# Design review: a minibinder against a Methanosarcina DNA helicase

The target was an ATP-dependent DNA helicase from Methanosarcina, possibly a single domain of it: MTEWLEYFLFGIAVEISRVEKTVLKLSSDRSMKDKFGQIGLSSRQIKAIEYLKENGKITSNEYQEICDVSQPTANRDIQDMLDKKLLKQNGKIGQQVIYVLNF

The starting design was a helical minibinder of 84 residues: SNQVYEELLDVMVKALKLAADVAEGKFDSLSSIINDLQSFIDTSKRLKREAYDSPELQAAIQSLINKFKYYRQKAKEEKAIEDN

A model of the two together, with the target as the first chain:
Amino acid sequence: MTEWLEYFLFGIAVEISRVEKTVLKLSSDRSMKDKFGQIGLSSRQIKAIEYLKENGKITSNEYQEICDVSQPTANRDIQDMLDKKLLKQNGKIGQQVIYVLNF
Amino acid sequence: SNQVYEELLDVMVKALKLAADVAEGKFDSLSSIINDLQSFIDTSKRLKREAYDSPELQAAIQSLINKFKYYRQKAKEEKAIEDN
Repeated sequence: MTEWLEYFLFGIAVEISRVEKTVLKLSSDRSMKDKFGQIGLSSRQIKAIEYLKENGKITSNEYQEICDVSQPTANRDIQDMLDKKLLKQNGKIGQQVIYVLNF
Repeated sequence: SNQVYEELLDVMVKALKLAADVAEGKFDSLSSIINDLQSFIDTSKRLKREAYDSPELQAAIQSLINKFKYYRQKAKEEKAIEDN
């Protein structure tokens, strides 16, 4: 019961990302494709959400390791998810900001 | 067809905003969520019909409809518990 509320946003976001991929494949309109691209998630970000569901938290360092990306790429992906309200900051461990699912 | 894409984007943005608001506890009631999801379903069904020339787009829209129906059902089940 409560579980569906906790994962409603991620279920919708994942489905939107699938629709985005279809639109990017079918449309020749660059402006439309750019708009759809802004609301979708990358495969890396979906992988990180699955990690968060299992582990409860993520840091930029963990994101880098899980997704095999540089620190700037990890920070951009995380900021995008913060902007989309998928993540929130939840304190620090030492110098590392902790991110959690926003529910 | 361009109109279909624009209206599909609009539905998706509204759905994402609803889901984000729910994640932050920013919703009035389960009935409000049910009504919004129903509106998204109705609009998406029309868009699927208008996408008649693209079976692949129709399938994507149907998958989106199925997801909206899934969460509408979950919200209805929770509302039934609340009301009892």

The site was largely helical. It ran from the target's aromatic W4 and F8, along hydrophobic I12, I16 and V19, to M32, F36 and I39, with charged E15, K25 and K35 alongside. The binder met it mainly with helices 1 and 3. All structures and binding outcomes here were computed, not measured. Each round changed the incumbent, the best design up to that point, and was compared with it.

## Round 1: Y5→H

Replacing Y5 in binder helix 1 with histidine weakened predicted binding. Tyrosine had rested against the target's V23 and M32, and histidine kept both while adding S27. However, binder L8 lost target F36, and binder L16 lost target I16. The smaller, more polar ring may have suited this hydrophobic patch less well. Tyrosine stayed.

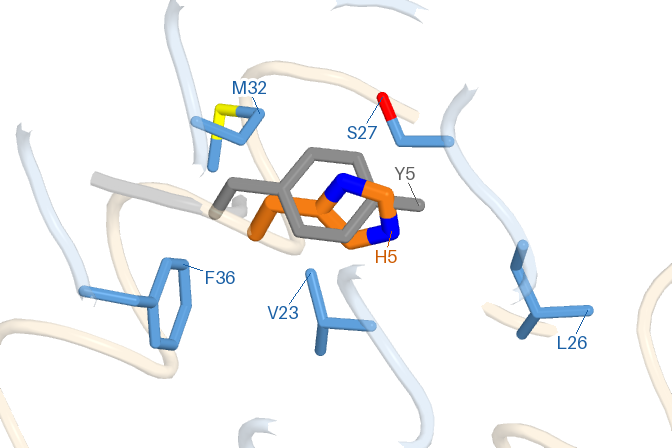
Y5→H beside target V23, S27 and M32, with the old side chain gray, the new one orange and the target's residues blue. These views use one predicted model apiece and draw its polar contacts as dashes; a bond that most other predictions lack is treated as absent in the text.

## Round 2: K74→E

K74→E, in binder helix 3, left predicted binding about the same. Both lysine and glutamate lay against the target's W4, which suggests that the contact relied on the side chain's carbon stem more than its charge. The starting design remained the incumbent.

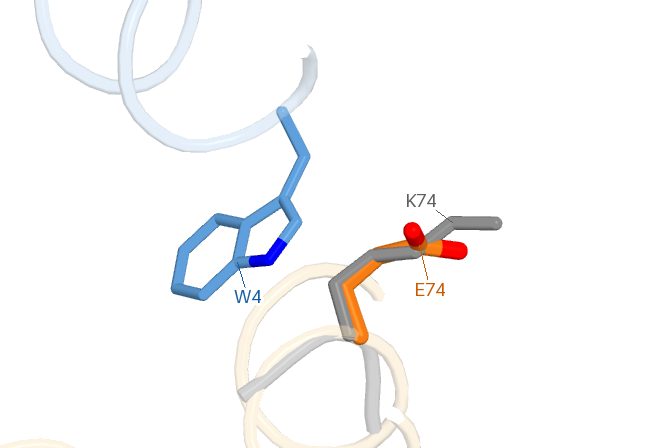
K74→E next to target W4.

## Round 3: A20→E + F68→V

The predicted effect of A20→E + F68→V was neutral. In binder helix 1, alanine had only grazed target L9, whereas glutamate reached L9, K84 and K85. In helix 3, the smaller valine nearly lost phenylalanine's contact with target I12. Binder Y71 also lost I12, while binder L64 gained target E15. A gain and a loss may have cancelled, but the pair could not establish that. Neither was kept.

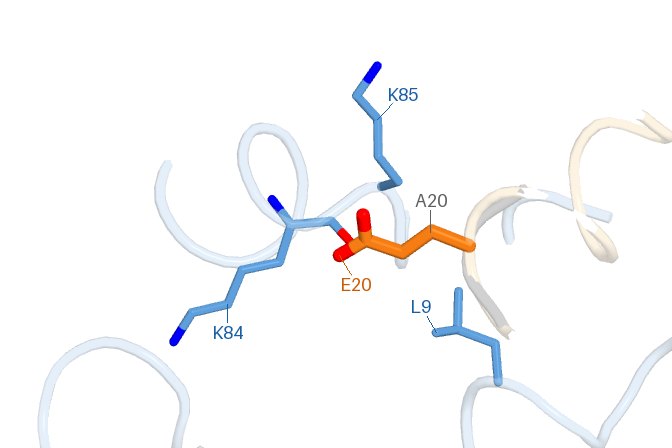
A20→E with target L9, K84 and K85.

## Round 4: L9→Y + A19→G

Predicted binding was stronger with L9→Y + A19→G, both in binder helix 1. Tyrosine met the same target residues as leucine, K35, F36 and I39, but offered them a broad aromatic face. Glycine only brushed target F8 and L9, where alanine had sat against both and I12. Binder N2 also formed a hydrogen bond to target D29.

The ring may have covered its patch better, or the lost methyl group may have let the helix settle. Neither replacement was tested alone, and they entered the incumbent together.

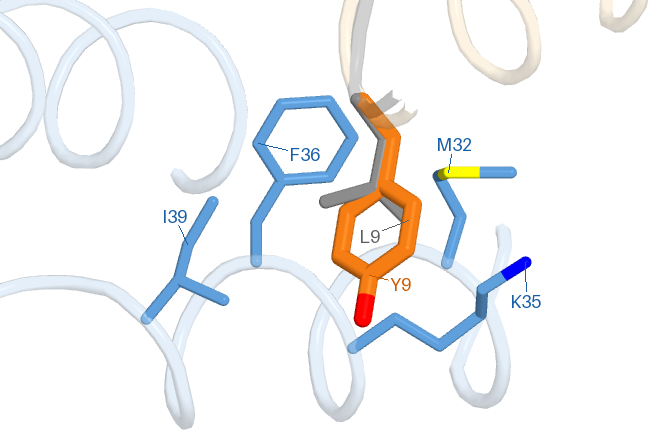
L9→Y among target M32, K35, F36 and I39.

## Round 5: Y9→E + M12→P

Y9→E + M12→P had a strongly negative predicted effect, and the variant could not be placed reliably on the target. Binder Y9 had covered target K35, F36 and I39, while binder M12 had reached I16, V19, F36 and I39. Glutamate brought charge to a mostly hydrophobic surface, and proline, lacking a backbone amide hydrogen, could have disrupted helix 1. Either might explain the result. The incumbent was unchanged.

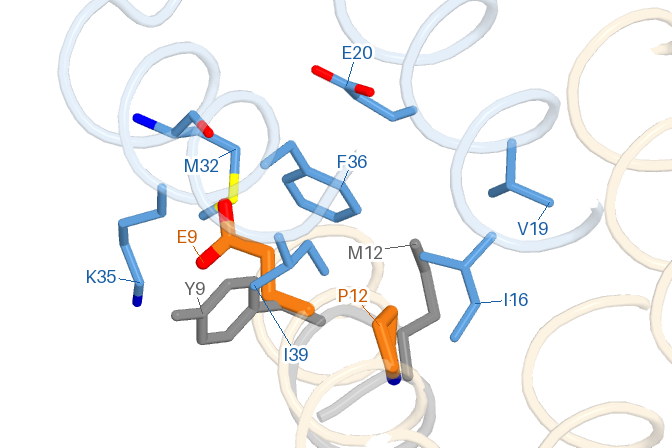
Y9→E + M12→P laid onto the earlier design's pose, near target I16, V19, K35, F36 and I39.

## Round 6: E6→K

Reversing the charge in binder helix 1 with E6→K made little difference to predicted binding. Lysine preserved the contact with target M32 but gave up glutamate's salt bridge to target K35, and binder A23 lost target L9. The bridge apparently contributed little, as is common for ion pairs exposed to water. E6 was retained.

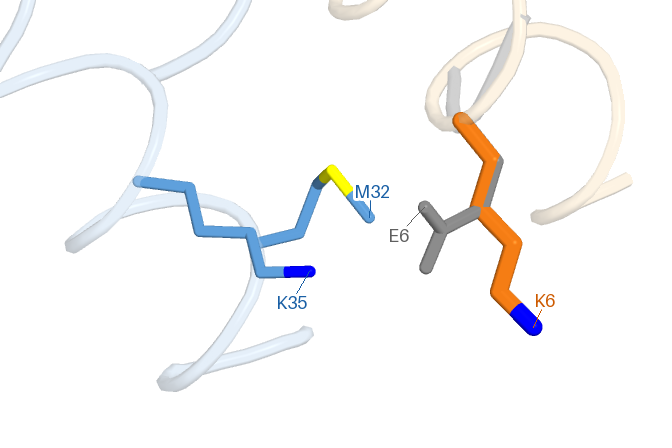
E6→K beside target M32 and K35.

## Round 7: A15→W + E78→Y

A15→W + E78→Y made predicted binding much weaker. In binder helix 1, alanine had scarcely reached target I12 and I16, while tryptophan pressed against both and E15. In helix 3, tyrosine lay against target W4 but lost glutamate's hydrogen bonds to T2 and W4.

Binder N2, L16 and L37 also lost their respective contacts with target D29, A13 and F8. Such scattered losses suggest that the bulky tryptophan displaced the binder, although its effect was not isolated. Both replacements were dropped.

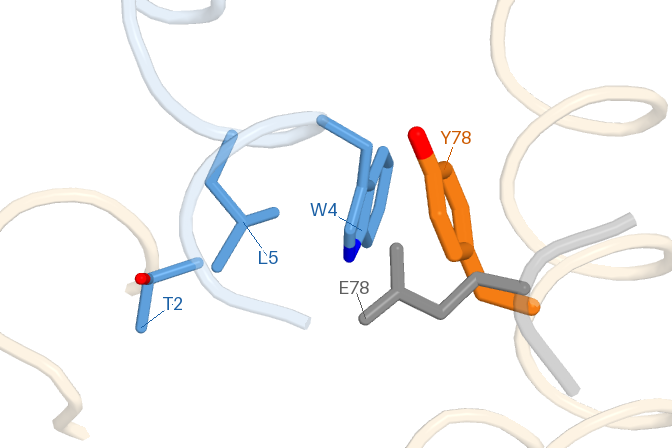
E78→Y near target T2, W4 and L5.

## Round 8: A20→V

The predicted effect of A20→V, in binder helix 1, was positive. In the incumbent, alanine had touched target K85, and valine kept that contact while reaching target L9. Nearby, binder E24 exchanged its salt bridge with target K85 for a hydrogen bond to target N102.

Valine plausibly filled a small space beside the leucine. Glutamate had also reached L9 in round 3, but with a charge and an accompanying replacement, so the two were not directly comparable. V20 joined the incumbent.

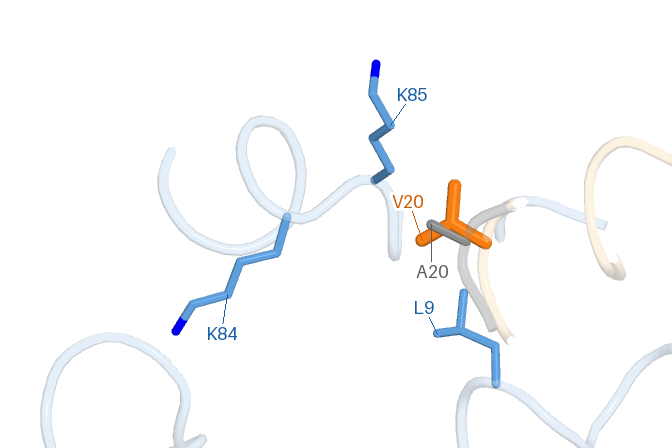
A20→V with target L9, K84 and K85.

## Round 9: V22→L

Predicted binding weakened with V22→L in binder helix 1. Valine had touched target L5 and F8, but leucine held only F8, and binder E24 lost its hydrogen bond to target N102. The longer side chain thus covered less of the target, perhaps because its branch sat too far from the backbone for this space. Valine was kept.

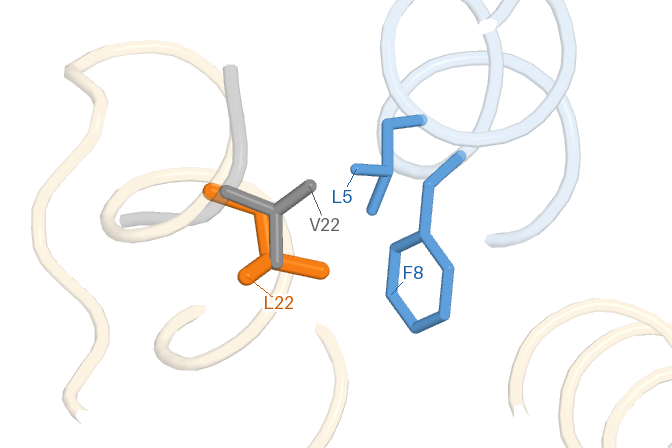
V22→L against target L5 and F8.

## Round 10: L57→Q

L57→Q, in binder helix 3, had a negative predicted effect. Glutamine made fuller contact with target L26 than leucine had, and binder E6 and A23 picked up target F36 and F103, respectively. Against that, binder Y9 lost target K35 and binder M12 lost target F36. These mixed changes offered no clear explanation, though a polar amide may be a poor neighbour for L26. The incumbent stood.

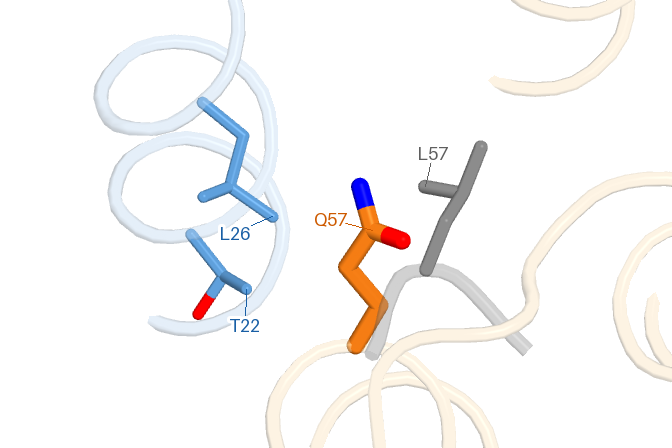
L57→Q near target T22 and L26.

## Round 11: M12→A

Shortening M12 to alanine in binder helix 1 strengthened predicted binding. Methionine had spanned target I16, V19, F36 and I39, whereas alanine touched only I16. In return, binder L16 gained target I39 and binder L64 gained target V19.

Two leucines therefore took over surfaces that methionine had covered. The long side chain may have been crowding the interface, with helix-friendly alanine allowing a closer fit. A12 was carried forward.

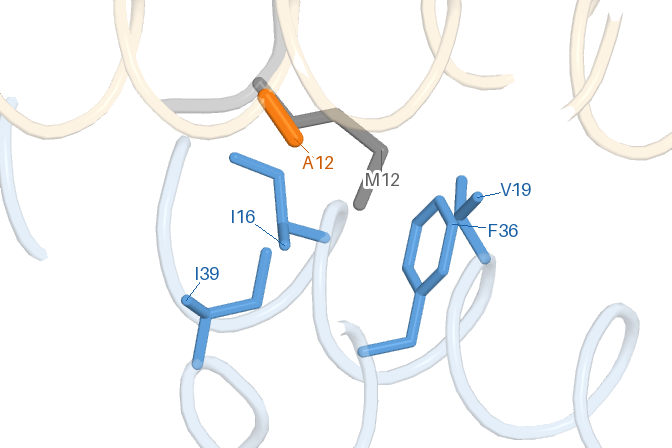
M12→A facing target I16, V19, F36 and I39.

## Round 12: E78→K

Predicted binding was essentially unchanged by E78→K in binder helix 3. Glutamate had hydrogen-bonded to target T2 and W4, while lysine lay against W4 and L5 without those bonds. They seemed dispensable, which made their loss a less likely cause of the drop in round 7. E78 stayed.

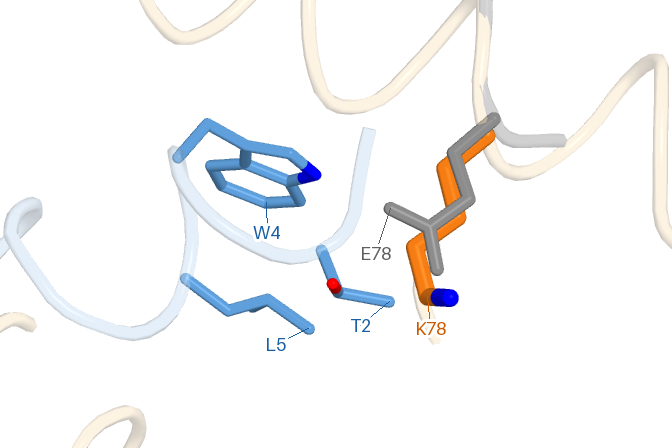
E78→K beside target T2, W4 and L5.

## Round 13: A12→V + L18→T

A12→V + L18→T, both in binder helix 1, gave weaker predicted binding. Valine added target I39 to alanine's contact with I16, but binder L16 lost I39, echoing the competition seen with methionine. At binder position 18, threonine still touched target F8, though with a smaller, more polar side chain than leucine.

Both new residues branch at the β carbon and favor helices less than those they replaced. Crowding, polarity or helix stability could each have mattered, and neither replacement was kept.

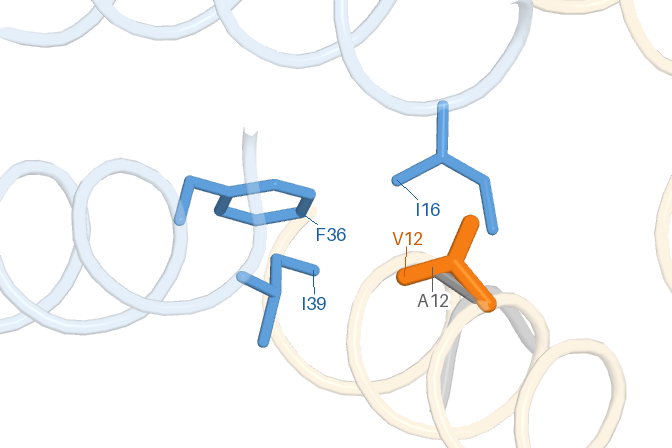
A12→V with target I16, F36 and I39.

## Round 14: Y71→E

The predicted effect of Y71→E, in binder helix 3, was strongly negative, and no dependable bound arrangement emerged. Tyrosine had nestled among target W4, F8, G11 and I12 and hydrogen-bonded to the backbone of target Y7. Glycine's lack of a side chain leaves room for a ring to approach the helix closely. Glutamate could not supply that flat surface and would have brought charge into a nonpolar hollow. Y71 was retained as a likely anchor.

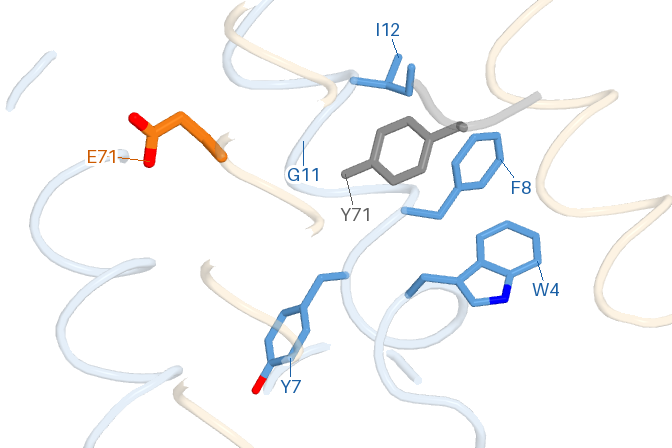
Y71→E laid onto the earlier design's pose, among target W4, Y7, F8, G11 and I12.

## Round 15: L37→Q

L37→Q, in binder helix 2, had no appreciable effect on predicted binding. Glutamine touched target F8 just as leucine had. This side of the ring apparently tolerated a polar neighbour of similar size, but the incumbent kept leucine.

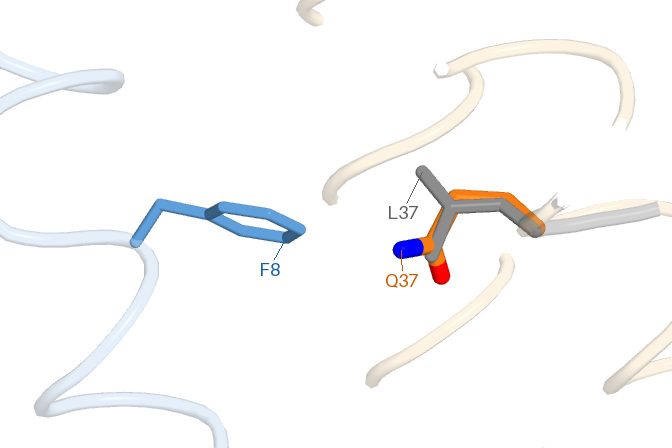
L37→Q next to target F8.

## Round 16: E6→V + E78→K

Predicted binding held steady with E6→V + E78→K. In binder helix 1, valine maintained the contact with target M32. In helix 3, lysine stayed against target W4 but lost T2 and glutamate's hydrogen bonds. Binder V22 touched target L5 and binder K67 gained target G11, while binder Y71 lost W4. The result agreed with the tolerance seen at both positions in rounds 6 and 12. The pair was not adopted.

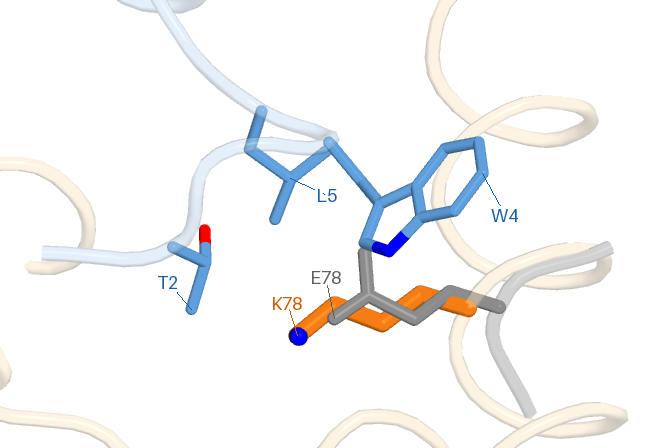
E78→K near target T2, W4 and L5.

## Round 17: S54→L + L64→I

S54→L + L64→I was neutral for predicted binding. Serine, in a binder loop, had skimmed target L26, and leucine found no lasting partner there. In helix 3, isoleucine preserved leucine's contacts with target E15 and V19. Binder A60 and K67 gained target V19 and G11, respectively, while binder E56 and E78 lost target L26 and T2. Contacts seemed to shift without a net benefit, and the incumbent remained.

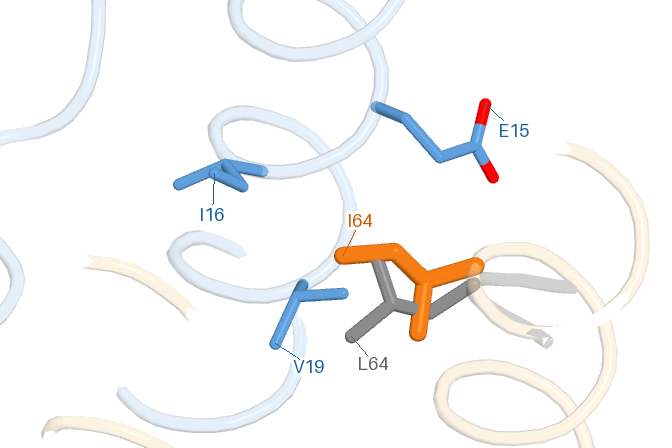
L64→I beside target E15, I16 and V19.

## Round 18: E56→D + L57→H

Predicted binding was far weaker after E56→D + L57→H in binder helix 3. Glutamate had touched target K25 and L26 and formed a salt bridge with K25, but the shorter aspartate reached only L26. Histidine leaned on L26, where leucine had only grazed it and target T22, and binder K67 gained target G11.

The lost bridge may have mattered, as may aspartate's lower preference for helices. However, a polar residue at 57 had already been unfavorable alone, so the drop could not be assigned to position 56. Both were discarded.

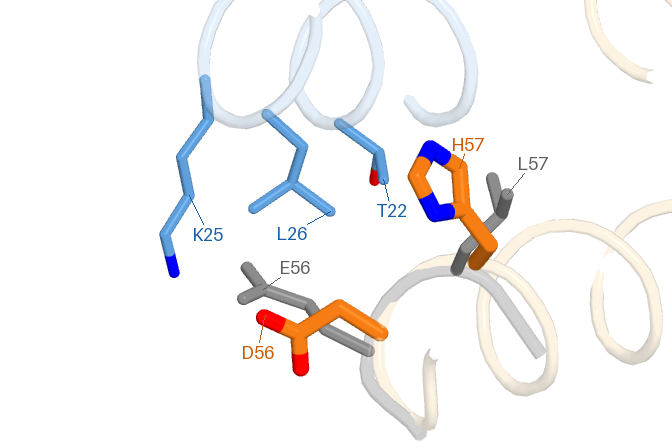
E56→D + L57→H with target T22, K25 and L26.

## The final design

The best design was the incumbent from round 11, carrying L9→Y + M12→A + A19→G + A20→V: SNQVYEELYDVAVKALKLGVDVAEGKFDSLSSIINDLQSFIDTSKRLKREAYDSPELQAAIQSLINKFKYYRQKAKEEKAIEDN

Its predicted binding was far stronger than that of the starting design, and its interface was modelled with confidence.

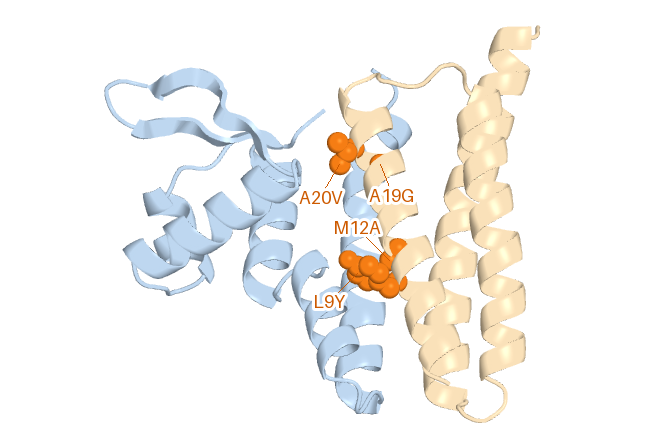
The whole final complex, with the target pale blue, the binder pale orange and the side chains that differ from the start as orange spheres.

## What the target wants from a binder

The predictions favored a close hydrophobic fit along binder helices 1 and 3. The clearest requirement was at binder 71, where tyrosine covered the hollow formed by target W4, F8, G11 and I12. Tyrosine was also preferred to histidine at binder 5, against target V23 and M32. At binder 9, facing target K35, F36 and I39, its benefit was seen only together with G19.

Elsewhere, small side chains were favored. Alanine at binder 12 appeared to leave room for binder L16 and L64 to reach target I39 and V19. Valine suited binder 20, beside target L9, and binder 22, beside target F8. Near target K25 and L26, the predictions favored keeping binder E56 and L57. Binder positions 6, 74 and 78 tolerated charge reversal, and 37 accepted glutamine, without any predicted gain.

The changes to avoid were charge at binder 71, a long side chain at 12, leucine at 22 and polar residues at 57. Glutamate at 9, proline at 12, tryptophan at 15, threonine at 18 and aspartate at 56 were also suspect, though each was tested only in a pair. Overall, the predictions favored side chains that let their neighbours fit, even when they touched less of the target themselves.